# An antibody Fv against a SPOR domain

The target was a SPOR domain-containing protein from a Gammaproteobacteria bacterium: MVGLPSGWVVRVGVFQIPENAKKRRSLLDENGFNVNLEETKLNGKTAIRVFLGPFSTEEEAERMKARAVMVTNDKAFVARYP

The starting antibody Fv was: VH: QVQLVQSGAEVKKPGSSVKVSCKASGGISNIGRNSWVRQAPGQGLEWMGWIAPFVRKENYAQKFQGRVIITADESSNTAYMELNSLKSEDTAVYYCAKKQIIRDPSGLWVTLSALAIWGQGTMVTVSS VL: DIVLTQTPLSLPVSLGDQASISCRSSQSLVDLDGDIDLHWYLQKPGQSPKLLIYKASNRASGVPDRFSGSGSGTDFTLKISRVEAEDLGVYFCSQSLDGRKVTFGAGTKLELK

The site spanned a helix around target residues N20 to N31, the loop at G32 and F33, and a second helix carrying R67, M70 and V71. Binder residues are prefixed H: (heavy) or L: (light) and numbered sequentially along each chain; target residues have no prefix.

All structures and outcomes here came from computation, not experiment. Each mutant was built on, and compared with, the best design so far, called the reference.

## Around the first helix and its neighbors

The first mutant combined H:A52Y, H:S106Y and L:D33Q. H:A52 had grazed N31 and G32, H:S106 had grazed N20, and L:D33 had lain against K22 and formed a salt bridge with R25. It was predicted to bind far more weakly, and could not be placed reliably. Added bulk or the lost charge pair might have been responsible.

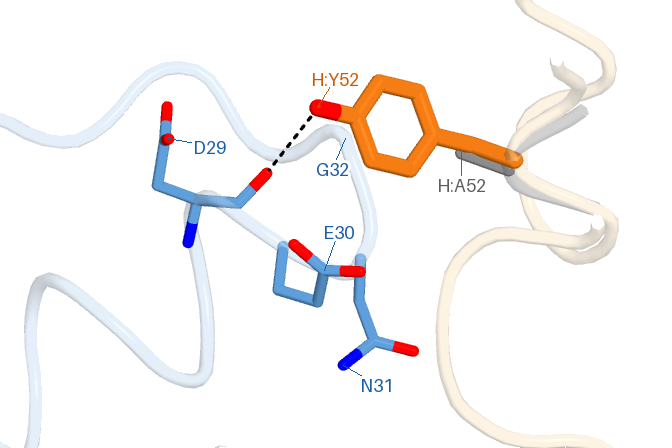
H:A52Y near target D29 to G32, with the old side chain gray, the new one orange and the target blue. Here and below, any dashes link polar atoms that lie close in one sampled model; only those that persist from model to model count as bonds in the text.

H:F54D replaced a CDR-H2 ring that rested on R67, M70 and V71, at a residue whose backbone hydrogen-bonded to R67. The change was computed to be strongly unfavorable. No dependable pose emerged, suggesting that a charge complementary to R67 could not replace nonpolar packing.

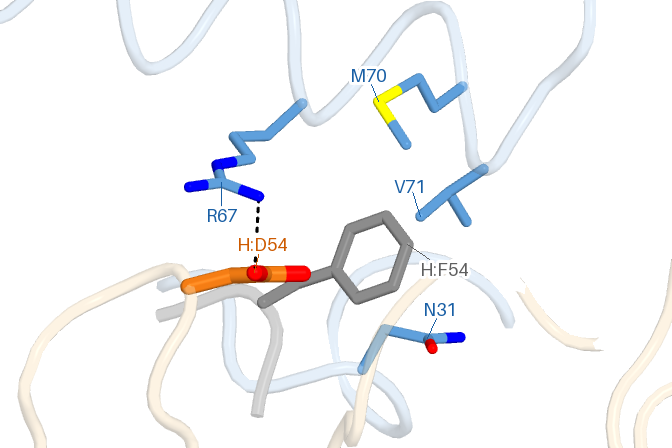
H:F54D beside target N31, R67, M70 and V71.

Next came H:G32H, H:V55P and L:D33V. The glycine's backbone had bonded to N31, the valine had covered target G32 and F33, and the aspartate had paired with R25. This was a much poorer predicted binder, with an uncertain pose. Two of the mutations could have reshaped loop backbones, and the third removed a charge.

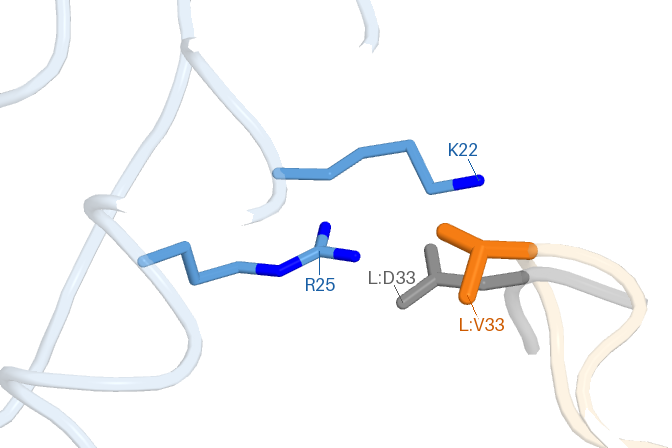
L:D33V near target K22 and R25, overlaid on the reference pose.

H:L108H altered a CDR-H3 leucine lying against F15 and N20. The mutant was far less likely to bind, by the model. Histidine only brushed R24, although H:T111 gained contact with L27. The polar ring apparently could not reproduce leucine's fit.

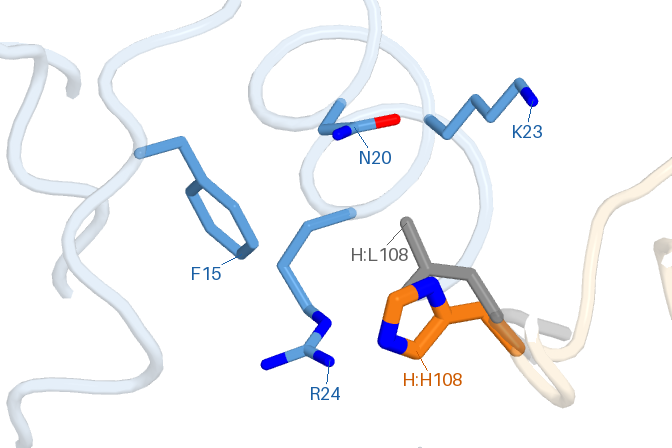
H:L108H among target F15, N20, K23 and R24.

## CDR-H2 and the surrounding loops

H:F54I, H:V55L and H:S106D changed the ring on the second helix, the valine over G32 and F33, and the serine skimming N20. This mutant was predicted to bind more tightly and became the reference. H:I54 met F33, R67 and V71 and kept the backbone bond, while H:L55 additionally reached M64 and R67. H:A52 settled against N31 and H:K57 against G32, but H:D106 still only skimmed N20. A closer CDR-H2 fit was plausible, though no mutation was isolated.

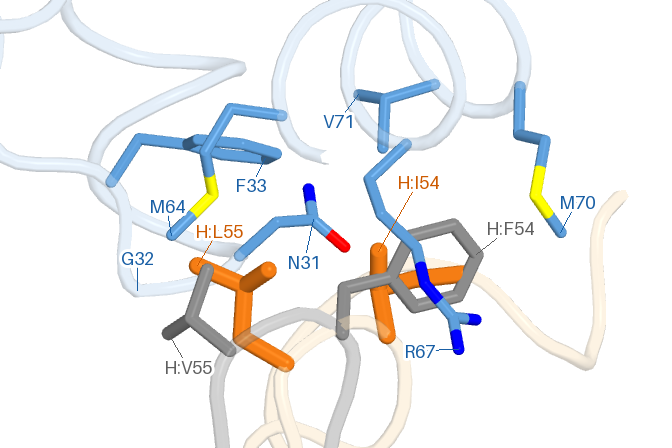
H:F54I and H:V55L with target N31 to F33, M64, R67, M70 and V71.

H:L55Y enlarged the leucine touching G32, F33, M64 and R67. Predicted binding was much weaker. Tyrosine kept all those partners except R67, so the contacts explained little; the rigid ring may have been too bulky.

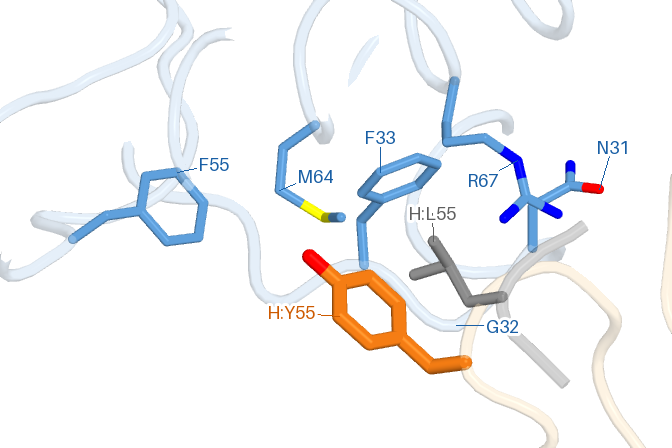
H:L55Y near target G32, F33, M64 and R67.

H:I31F, H:I54W, H:L55N and H:W109I came together. H:I31 had touched V71, positions 54 and 55 had bridged the target loop and second helix, and H:W109 lay on L27 in this reference. The set was computed to be unfavorable. Both new rings reached M70 and V71, H:N55 bonded to R67, and H:I109 stayed on L27. However, positions 54 and 55 both left F33, and the framework salt bridge from H:E74 to R67 disappeared, perhaps because the rings displaced the loops.

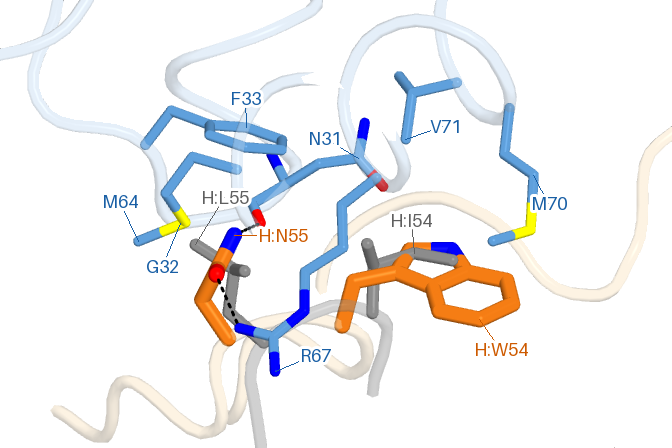
H:L55N and H:I54W with target N31 to F33, M64, R67, M70 and V71.

Another mutant carried H:G32I, H:I54V, H:D104W and H:L108Q. The old residues had supplied, respectively, the backbone bond to N31, packing around F33 and R67, a salt bridge to K23, and contact with N20. It was a far poorer predicted binder. H:W104 and H:Q108 made new hydrogen bonds to the first helix, but H:I32 lost touch, H:V54 left F33, and H:R33 lost bonds to D29 and E30. Those losses, with the K23 salt bridge, probably outweighed the gains.

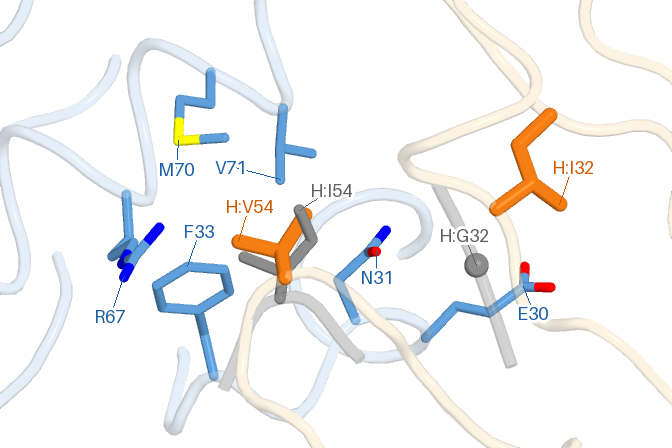
H:I54V and H:G32I near target E30, N31, F33, R67, M70 and V71.

H:G32D, H:K57L and H:V110T replaced the glycine bonded to N31, a lysine bonded to the target's G32 backbone, and a valine against K23. The model made binding much less likely and settled on no clear pose. One possible cause was placing an acid near the acidic D29 and E30.

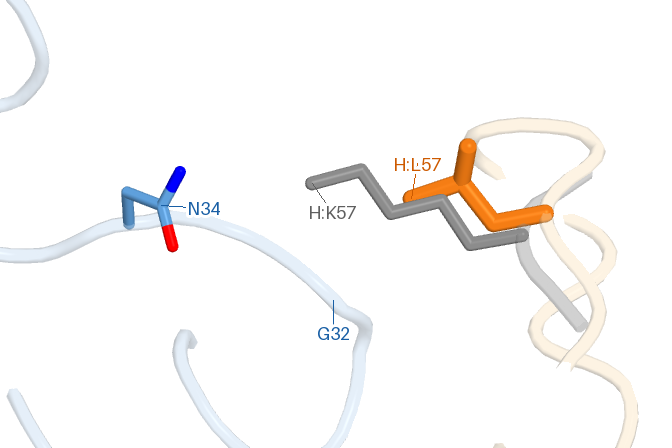
H:K57L beside target G32 and N34.

H:L55Y returned with H:K57R and H:K99E, changing two residues over target G32 and a lysine salt-bridged to E30. This mutant was predicted to bind far more weakly. Its placement was unreliable, but the tyrosine had already been costly alone, and glutamate would be expected to repel E30.

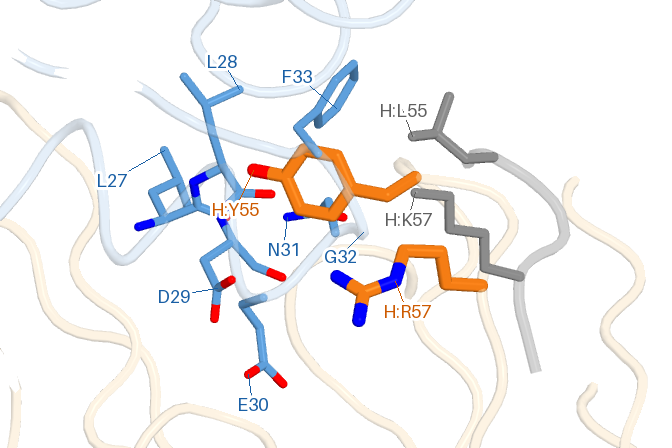
H:L55Y and H:K57R near target L27 to F33, overlaid on the reference pose.

## CDR-H3 and the target loop

H:W109L shrank the tryptophan resting on L27. It was computed to be favorable and was carried forward. Leucine touched the same residue, so the contacts did not explain the gain; a smaller nonpolar group may have fitted more easily.

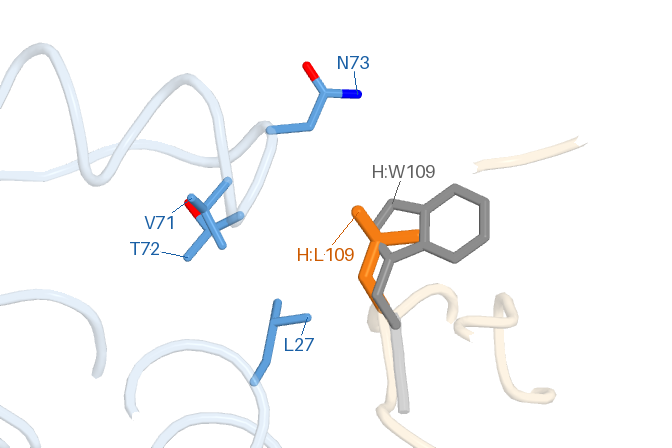
H:W109L among target L27, V71, T72 and N73.

H:L55R, H:I101L, H:R103L and H:L109P followed. H:L55 had spanned the target loop and second helix, H:I101 and H:L109 had shared L27, and H:R103 had brushed N73. Predicted binding fell sharply. H:R55 bonded to the G32 backbone and H:P109 remained on L27, but neither new leucine held a contact. Packing on V71, F33 and F15 also thinned elsewhere, suggesting a wider shift.

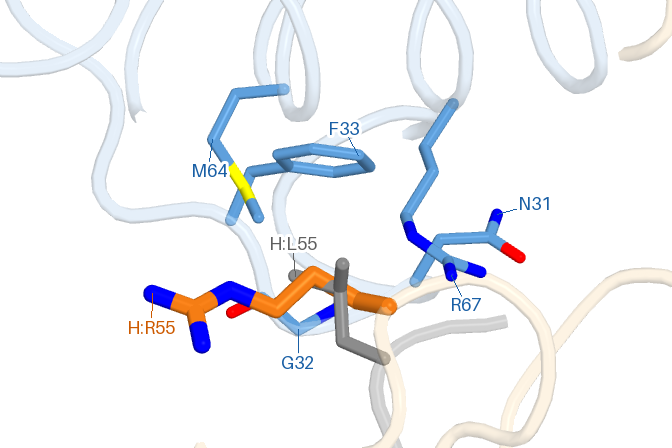
H:L55R near target N31 to F33, M64 and R67.

H:L55T, H:E58T, H:T111V and L:L32R changed that same bridging leucine, a threonine against E30, and two residues, H:E58 and L:L32, without lasting contacts. This was a better predicted binder and became the reference. H:T55 gave up M64 and R67 but stayed on G32 and F33 and bonded to the N31 backbone. H:V111 touched both L27 and E30, L:R32 lay against R25 despite their like charges, and H:T58 remained clear. H:L108 left F15. The new bond and the L27 packing may have helped, but their effects could not be separated.

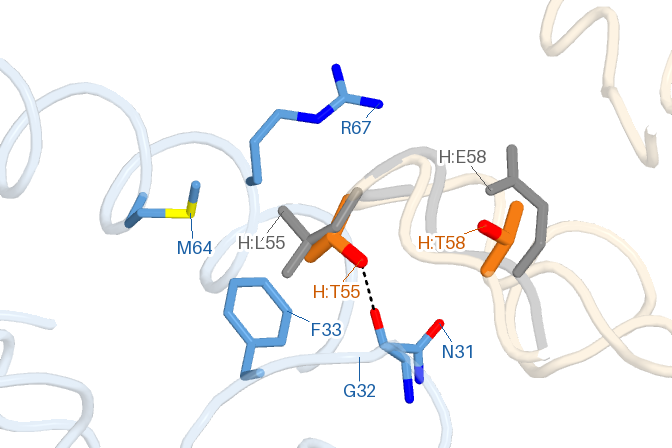
H:L55T and H:E58T with target N31 to F33, M64 and R67.

## The junction of the two helices

H:I54M replaced the isoleucine touching N31, F33, R67 and V71. Predicted binding was about the same, and the reference stayed. Methionine traded packing on F33 and R67 for M70 while keeping the backbone bond, apparently an even exchange of nonpolar contacts.

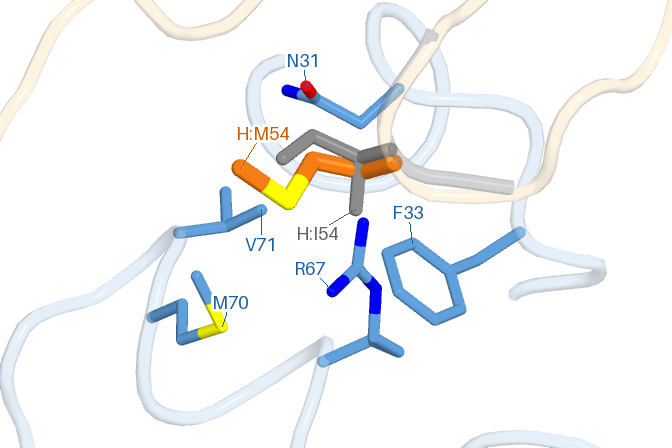
H:I54M among target N31, F33, R67, M70 and V71.

H:I31A, H:G32P and L:R100Y altered the isoleucine on V71, the glycine bonded to N31, and a CDR-L3 arginine with no steady partner. The mutant was less likely to bind, by the model. Alanine only grazed N31, proline leaned on E30, and tyrosine found no partner. Backbone bonds at H:G32, H:R33 and H:I54 were lost, consistent with a distorted CDR-H1.

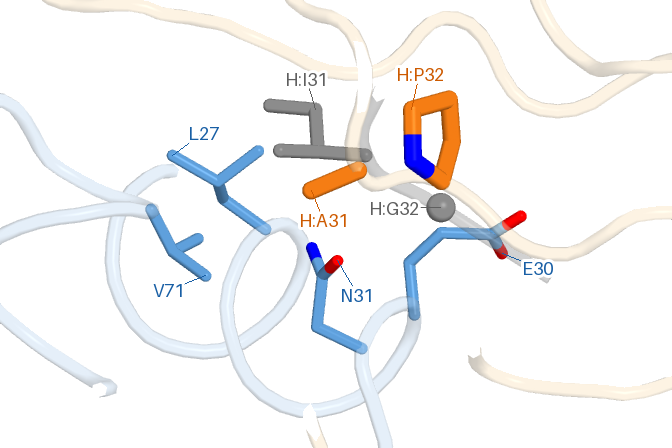
H:I31A and H:G32P near target L27, E30, N31 and V71.

H:R33L, H:T55R and H:L108K replaced an arginine engaging D29 and E30, the threonine bonded to N31, and the leucine on N20. The combination was computed to be highly unfavorable. H:L33 held E30 but lost D29, H:R55 reached M64 but lost the N31 bond, and H:K108 sat near the positive R24. The H:E74 salt bridge also broke. Poorer charge matching was a likely contributor.

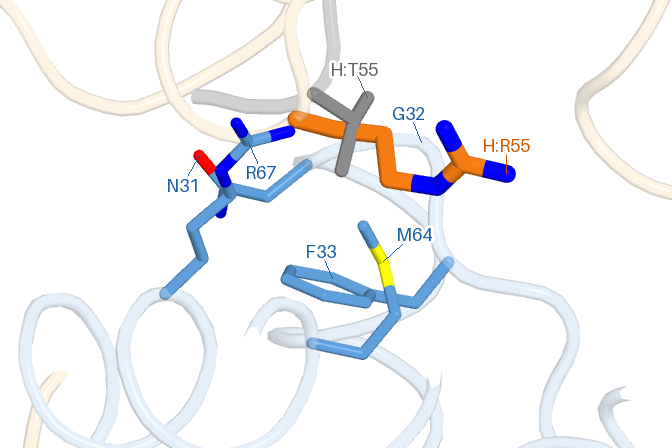
H:T55R beside target N31 to F33, M64 and R67.

## What the target wants

The best design carried H:F54I, H:V55T, H:E58T, H:S106D, H:W109L, H:T111V and L:L32R. It had a confidently modelled interface and was predicted to bind far more tightly than the start: VH: QVQLVQSGAEVKKPGSSVKVSCKASGGISNIGRNSWVRQAPGQGLEWMGWIAPITRKTNYAQKFQGRVIITADESSNTAYMELNSLKSEDTAVYYCAKKQIIRDPDGLLVVLSALAIWGQGTMVTVSS VL: DIVLTQTPLSLPVSLGDQASISCRSSQSLVDRDGDIDLHWYLQKPGQSPKLLIYKASNRASGVPDRFSGSGSGTDFTLKISRVEAEDLGVYFCSQSLDGRKVTFGAGTKLELK

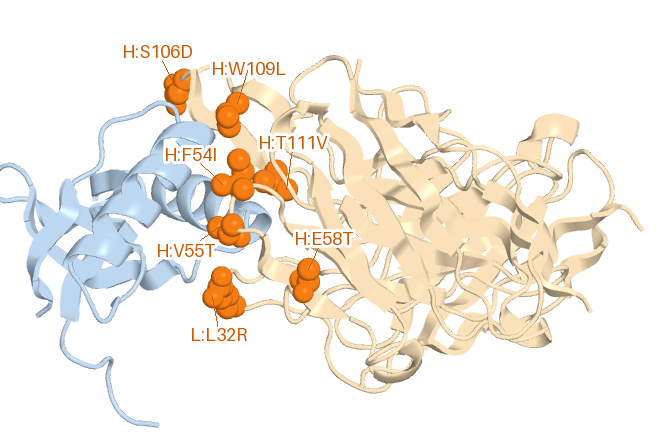
The final complex, target pale blue and binder pale orange, with side chains differing from the start as orange spheres.

The predictions favored medium-sized nonpolar side chains: isoleucine or methionine at H:54 by V71, leucine at H:108 by N20, and leucine over tryptophan at H:109 by L27. H:I31, H:I101, H:V110 and H:V111 completed the packing. At H:55, over G32 and F33, leucine and threonine both appeared in improved designs.

The favored designs also kept H:G32 bonded to N31, H:R33 and H:K99 facing D29 and E30, and the acids H:D104, L:D33 and H:E74 facing K23, R25 and R67. Support for these positions was indirect, since none was mutated alone.

The clearest things to avoid, by the model, were aspartate at H:54, tyrosine at H:55 and histidine at H:108. Arginine at H:55 and any replacement of H:G32 occurred only in poorer predicted binders, though always alongside other mutations.